# Nanobody replacements against a Mesobacillus zeae helix-turn-helix protein

The target was a helix-turn-helix domain containing protein from Mesobacillus zeae.

Target sequence, possibly a single domain of the protein: MKSAGRLEAKYLKNRRRYIYTAMDNVKEVEWHWSAPDVIAFQELWEAGISIKDIAAYFKQSELSVFLLSLDRLSKDKITPREGWNIW

Starting nanobody, numbered sequentially and not by an antibody scheme: QVQLVESGGGLVQAGGSLRLSCAASGFTFRGLFMWWYRQAPGKEREWVAAITWDDNFSWYADSVKGRFTISRDNAKNTVYLQMNSLKPEDTAVYYCNVSQLDEGGELIYYWGQGTQVTVSA

Structure prediction before any mutation:
């Protein structure tokens, strides 16, 4: 990386705002799930079993299970849960 | 190939107990969960309890927590539902279910024929 033009751009960007980066302290998220585990997750989800209990079963963080739920919801593979309680 | 047979249903007075059994045959270790469901007349089928095939995890619907207990005996390929403190609203046909993956990776459900539980006031 080089040039005065790029240095100028960095300066202007820093003066404009403070940037917050979400989830920058998150570690050990499981991004890879076997097909059988995805299916098992979906069965437990449709029964209304809590994310906490699902995470305990898979021995995964609640965040990993929550992220899987968002993936399956965005792809219309599971039913949205009613109310404000997503946990 | 897989067959599930429920037994143990009957007529009982409120406050009483029943123990349901679900005997499995032709079953492989590729099942995901074993479930108890129930369906009352004019109602949608609802899950009641679930147990893992080979781990010690179990879950209950809120309506039965503290009253019902699911268990299994792997040597007998049998799942049990102990139902205590029965209420008239527990009246239903109770079904056991196993979910399994077929050879193509698709989910298959195996159901028993059900056993009637009737709880009189």
């Amino acid at each position: 990386m080089k040039s005065a033009g790029r240095l100028e751009a960095k300066y202007l960007k820093n003066r404009r705002r403070y940037i917050y980066t979400a989830m920058d302290n998150v570690k050990e998220v499981e991004w890879h799930w076997s097909a059988p585990d995805v299916i098992a997750f979906q069965e437990l989800w449709e029964a209304g079993i809590s994310i906490k209990d699902i995470a305990a079963y898979f021995k995964q963080s609640e965040l990993s299970v929550f992220l899987l739920s968002l993936d399956r919801l965005s792809k219309d593979k599971i039913t949205p849960r009613e109310g404000w309680n997503i946990w | 190939q897989v067959q599930l047979v429920e037994s143990g249903g009957g007529l009982v007075q409120a406050g009483g107990s029943l123990r349901l059994s679900c005997a499995a045959s032709g079953f492989t270790f590729r099942g995901l969960f074993m479930w108890w469901y129930r369906q009352a007349p004019g109602k949608e089928r609802e899950w009641v309890a679930a147990i893992t095939w080979d781990d010690n995890f179990s879950w209950y619907a809120d309506s039965v927590k503290g009253r019902f207990t699911i268990s299994r005996d792997n040597a007998k390929n049998t799942v049990y539902l102990q139902m205590n403190s029965l209420k008239p609203e527990d009246t239903a046909v109770y079904y056991c279910n196993v979910s399994q993956l077929d050879e193509g990776g698709e989910l298959i459900y195996y159901w028993g024929q059900g056993t009637q539980v009737t709880v009189s006031a």

All structures and effects on binding were predicted by computer, and none was measured.

## Mutant 1: G31I

With G31I, the binder was predicted to hold the target more avidly than the starting nanobody did. Neither glycine nor isoleucine at this CDR1 position kept a steady contact with the target, so the contacts did not explain the gain. A branched side chain restricts the backbone more than glycine does, and may have steadied the loop. This mutant became the reference, the best design so far and the base for further replacements.

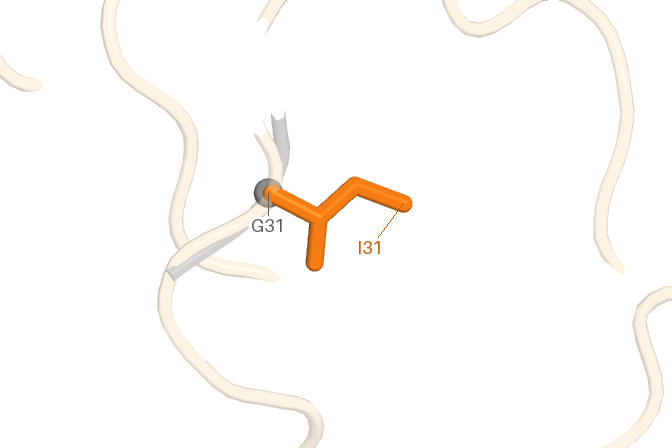
G31I, with no target residue near enough to draw; close-ups show the old side chain in gray, the new one in orange and target residues in blue. Throughout, dashed lines are the polar contacts of just the one model drawn; the text goes by what most predictions agree on, which may be fewer bonds.

## Mutant 2: T52A/F57I

Once the binder acquired T52A/F57I, the modelled complex was about as stable as before. In CDR2, alanine lay against target Y57 as threonine had. Isoleucine at binder position 57 also reached that tyrosine, but lost the phenylalanine's contact with target A56. This patch apparently tolerated the two smaller, nonpolar side chains. The reference stayed as it was.

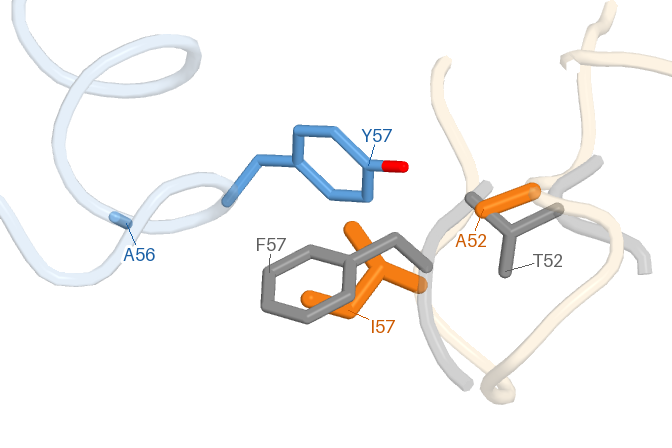
T52A and F57I beside target A56 and Y57.

## Mutant 3: T52L

In predicted binding, the T52L mutant was severely impaired. Threonine had rested against target Y57, whereas the leucine mutant could not be placed on the target with confidence. Since alanine had been tolerated, a plausible inference was that this CDR2 site had too little room for a longer side chain. The replacement was dropped.

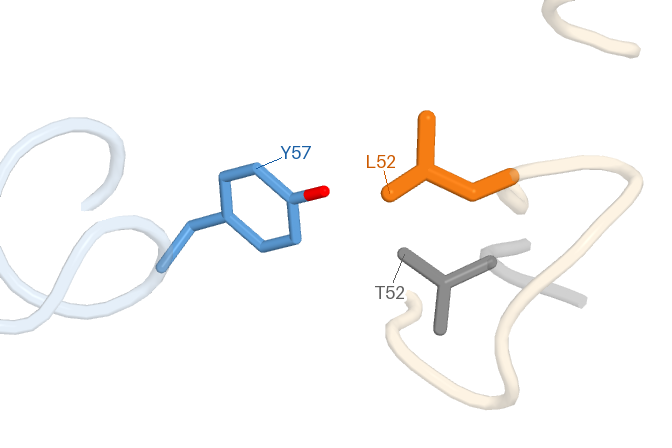
T52L next to target Y57.

## Mutant 4: G105D

With G105D, the binder was expected to grip the target more tightly. The CDR3 glycine had only grazed target I39, while aspartate settled against target P36. No salt bridge appeared, so the benefit may have come from added contact surface or a less flexible loop. G105D joined G31I in the reference.

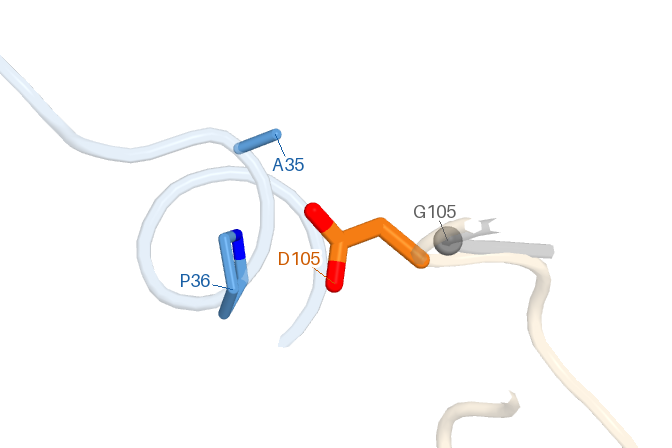
G105D with target A35 and P36.

## Mutant 5: F57M/L101W

When the binder took on F57M/L101W, the computed complex was far less stable. In the reference, F57 in CDR2 covered target A56 and Y57, and L101 in CDR3 met target P36 and I39. The mutant had no reliable binding orientation. Tryptophan may have been too bulky for the leucine's place against the helix, but its effect could not be separated from that of methionine. Neither was kept.

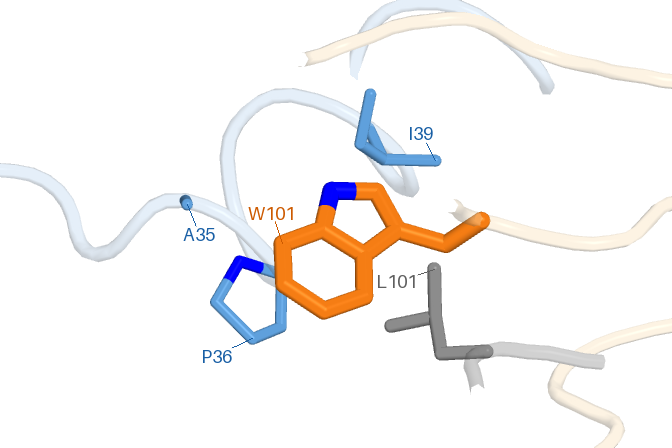
L101W alongside target A35, P36 and I39.

## Mutant 6: F33S/D105F

Binding-wise, F33S/D105F was predicted to be much worse. F33 in CDR1 had spanned target A40, E43, L44 and Y57, and D105 in CDR3 had leaned on target P36. No trustworthy arrangement of the mutant complex emerged. A small polar serine could hardly fill the space of a central aromatic ring, although the change at binder position 105 may also have contributed. The reference was retained.

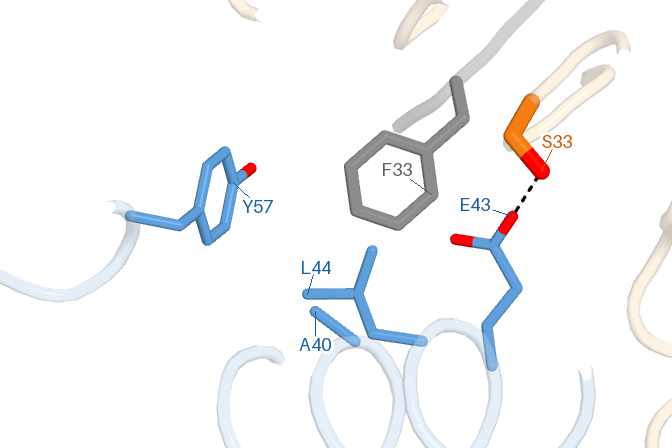
F33S among target A40, E43, L44 and Y57.

## Mutant 7: F33P/F57K/S99D

With F33P/F57K/S99D, the binder was predicted to attach far less avidly, and its position on the target became uncertain. The replacements removed the rings of binder F33 and F57, which had both met target Y57, and the CDR3 serine that had hydrogen-bonded to target E43. Lost aromatic packing was a reasonable explanation, but no single replacement could be blamed. The combination was discarded.

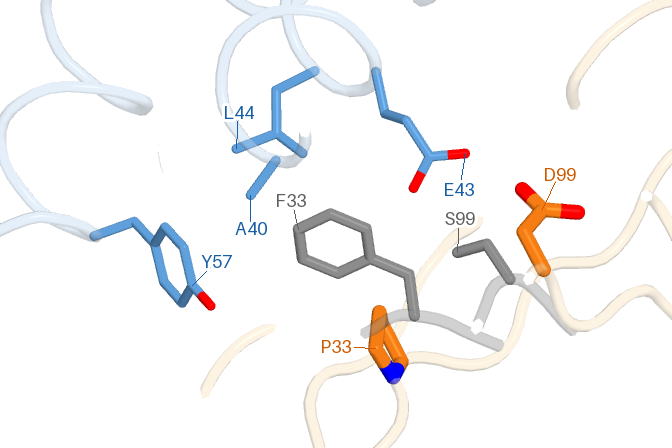
F33P and S99D with target A40, E43, L44 and Y57, the mutant laid onto the pose of the reference.

## Mutant 8: F57W

After F57W, the predicted stability of the complex was essentially unchanged. Tryptophan in CDR2 covered target A56 and Y57 just as phenylalanine had, and binder D105 picked up a contact with target A35. The site seemed to have room for a larger ring without rewarding it, and the reference kept its phenylalanine.

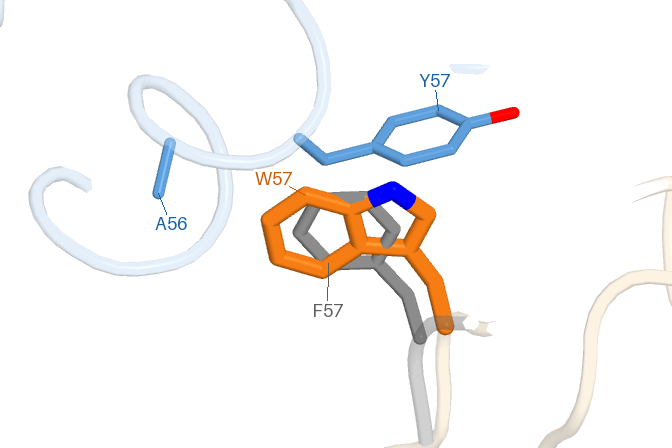
F57W against target A56 and Y57.

## Mutant 9: T52N/D105R

Modelled binding of T52N/D105R was greatly impaired. Asparagine in CDR2 still touched target Y57, but arginine in CDR3 gave up the aspartate's contact with target P36 and only brushed I39. Target E43 lost a hydrogen bond from binder Y109 and gained one from binder W35. Either a looser CDR3 or a larger, more polar residue at binder position 52 could have caused the decline. The pair was not carried forward.

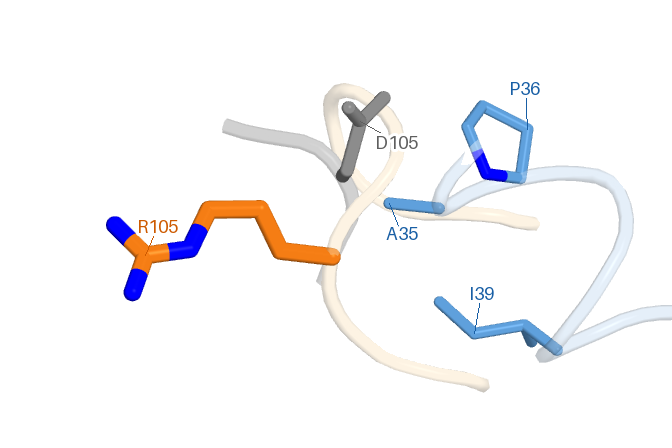
D105R near target A35, P36 and I39.

## Mutant 10: T52Y/L107N/Y109W

With T52Y/L107N/Y109W, the binder's expected hold on the target was far weaker. Binder T52 had contacted target Y57. In CDR3, L107 had lain across target I39 and E43, and Y109 had both touched E43 and hydrogen-bonded to it. The mutant gave no dependable structure of the complex. Crowding at position 52, polarity at 107 and loss of the hydroxyl at 109 were all possible causes, and the reference stood.

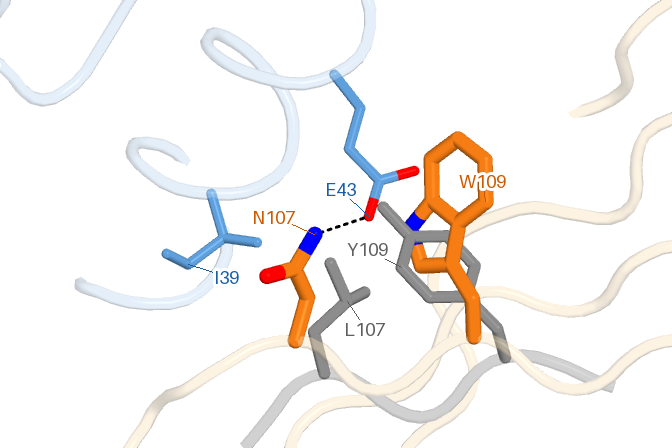
L107N and Y109W with target I39 and E43.

## Mutant 11: L101S

Once the binder carried L101S, the modelled complex was less stable. Serine in CDR3 kept the leucine's contact with target I39 but not with P36. Binder D105 also left P36, binder L107 left I39, and framework W47 lost its hydrogen bond to the backbone of target A47. A new salt bridge from binder D105 to target K77 and a contact between binder W35 and target L44 did not compensate. The leucine probably helped seat CDR3 on the helix, and it was retained.

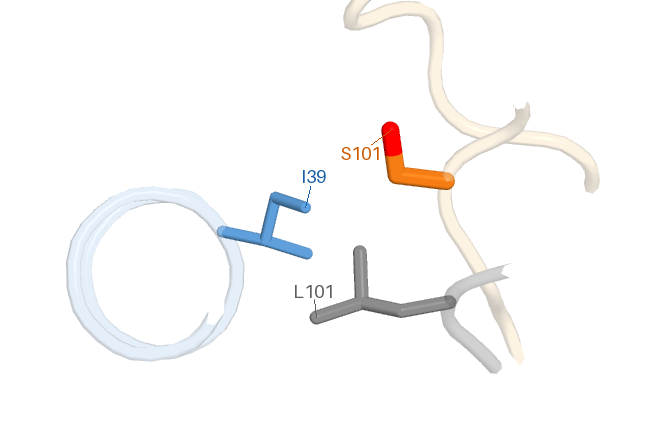
L101S beside target I39, with the earlier binder laid onto the new pose.

## Mutant 12: L32V/W59Y/L107Y

In computed binding, L32V/W59Y/L107Y fell far below the reference and was set aside. L32 in CDR1 had only skimmed target I39, A40 and E43, whereas W59 in CDR2 had spread over target L44, I49, D53 and Y57. L107 in CDR3 had met target I39 and E43. The mutant could not be positioned reliably. Shrinking the broad tryptophan or enlarging the CDR3 leucine may have spoiled the fit, but neither change was tested alone.

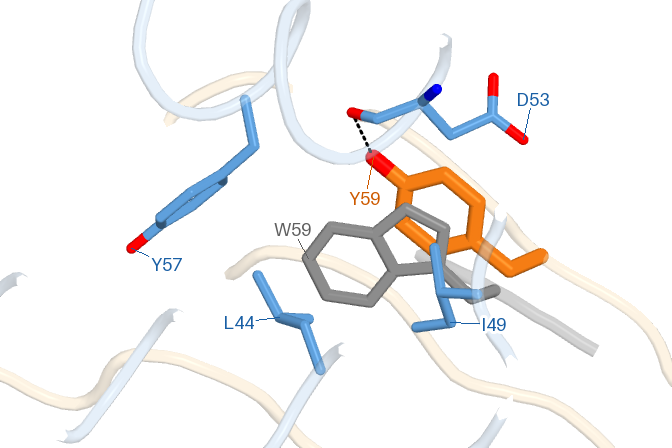
W59Y with target L44, I49, D53 and Y57.

## Mutant 13: F29D/S99D

With F29D/S99D, the binder was predicted to bind more avidly. Position 29 in CDR1 had no lasting target contact before or after. In CDR3, the serine's hydrogen bond to target E43 gave way to an aspartate close to that same acidic residue, and binder W35 lost its contact with E43. Like charges normally repel, so the contacts did not account for the improvement, and neither replacement could be credited alone. Both entered the reference.

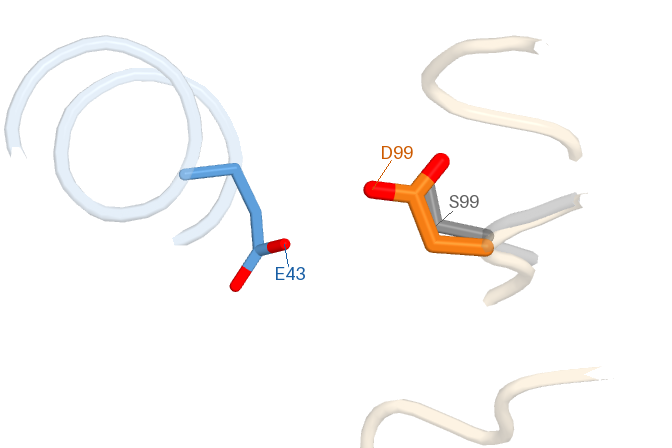
S99D next to target E43.

## Mutant 14: L32F/L107V

When the binder acquired L32F/L107V, the complex was computed to be much less stable. In CDR1, phenylalanine extended the leucine's contact with target A40 to P36 and I39. In CDR3, valine kept target I39 but no longer reached E43. Binder W35 and D99 came to lie against E43, while binder D105 lost target P36. The new ring may have displaced CDR3, or valine may have been too short. Despite the added contacts, the reference stayed ahead.

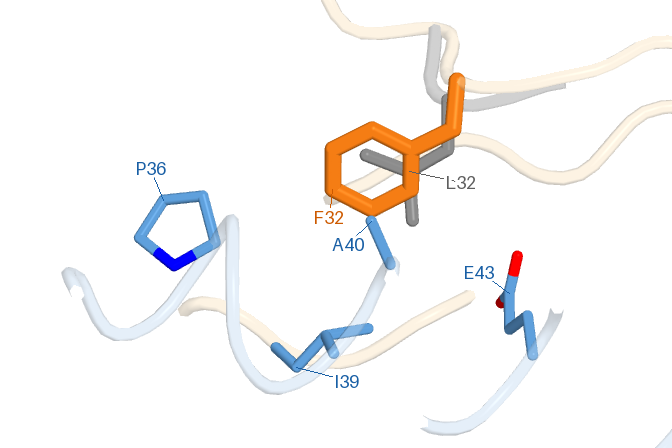
L32F among target P36, I39, A40 and E43.

## Mutant 15: D55T

Binding-wise, the D55T mutant was predicted to be about the same. Aspartate and threonine at this CDR2 position each made only glancing contact with target Y57, which suggested a rim position where the negative charge mattered little. The reference was not updated.

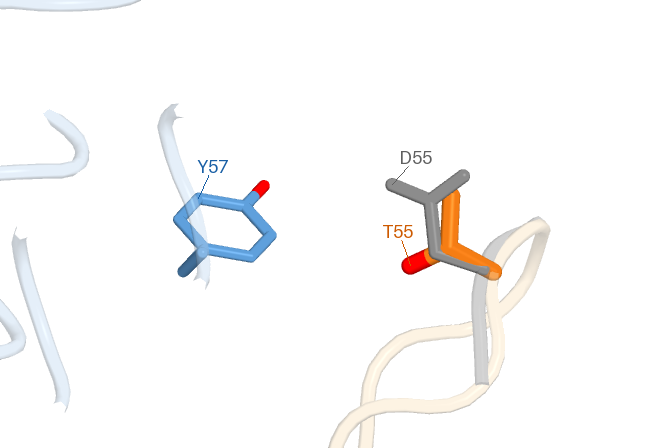
D55T near target Y57.

## Mutant 16: D55T/F57P/D99S

With D55T/F57P/D99S, the binder was expected to bind less tightly. In CDR2, T55 had no persistent target contact, and proline touched target Y57 but not A56. The restored S99 hydrogen-bonded to target E43, as did binder W35, while binder D105 shifted from target P36 to A35. Because D55T alone had been neutral, the likelier causes were proline's constraint on the CDR2 backbone or the loss of D99. The added hydrogen bonds did not offset the cost, and the mutant was dropped.

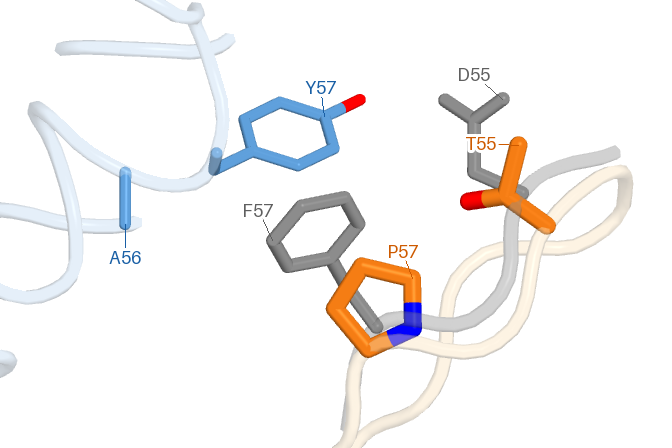
F57P and D55T with target A56 and Y57.

## Mutant 17: T52A/D55T/Y109K

After T52A/D55T/Y109K, the modelled complex was more stable. In CDR2, A52 still rested on target Y57 and T55 still only grazed it. In CDR3, lysine replaced the tyrosine's hydrogen bond and packing with a salt bridge to the same partner, target E43. Binder D105 also gained a contact with target A35. The charge pair was a likely source of the gain, since the other replacements had appeared in neutral mutants, but Y109K was never tested alone. All three passed into the reference.

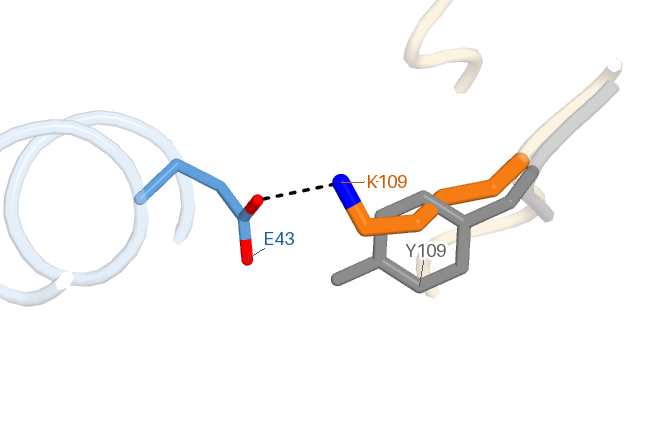
Y109K beside target E43.

## Mutant 18: D99Y

Predicted binding of the D99Y mutant was sharply impaired. Tyrosine in CDR3 removed the like-charge pairing and lay against target E43, but binder F33 lost its own contact with E43, and binder D105 lost target A35. New contacts from binder W35 to target L44 and from binder W59 to target D53 did not make up the difference. The large ring probably crowded a site that had accommodated serine and aspartate, and it was not adopted.

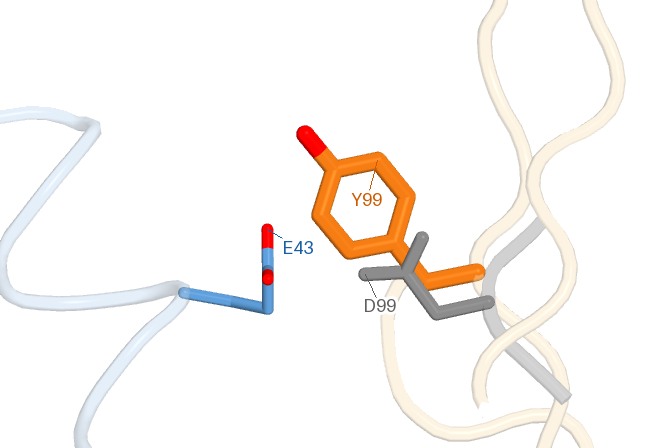
D99Y with target E43.

## The best design

Mutant 17 was the best overall, with a confidently modelled interface and far better predicted binding than the starting nanobody. It carried F29D/G31I/T52A/D55T/S99D/G105D/Y109K.

Final sequence: QVQLVESGGGLVQAGGSLRLSCAASGFTDRILFMWWYRQAPGKEREWVAAIAWDTNFSWYADSVKGRFTISRDNAKNTVYLQMNSLKPEDTAVYYCNVDQLDEGDELIKYWGQGTQVTVSA

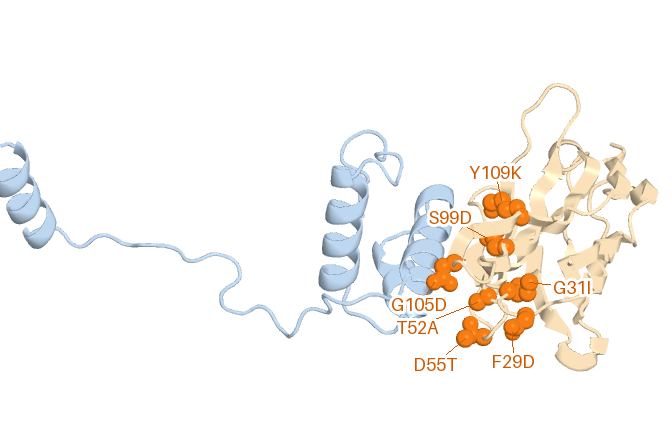
The whole final complex, with the target in pale blue, the binder in pale orange and the side chains that differ from the start as orange spheres.

## What the target wanted from a binder

The predictions favored an aromatic face against the target's helices and the loop between them. Binder F33 covered target A40, E43, L44 and Y57, and binder W59 covered target L44, I49 and Y57. Binder W35 and W47 met target A47, with W47 also bonding to its backbone. Mutants lacking F33 or W59 fared very poorly, although each carried other replacements. Binder position 57 was more permissive, accepting phenylalanine, tryptophan or, alongside T52A, isoleucine.

In CDR3, the predictions favored leucines at 101 and 107 around target I39, and aspartate over glycine at 105 beside target P36. Near target E43, the best combination was a short side chain at binder position 99 and a lysine at 109. Isoleucine at binder position 31 helped without any steady target contact, and position 52 did best with a small residue, threonine or alanine.

The clearest changes to avoid were added bulk at binder positions 52 and 99, and a small polar residue at 101. New contacts or hydrogen bonds were no assurance of stronger predicted binding when established packing was lost elsewhere.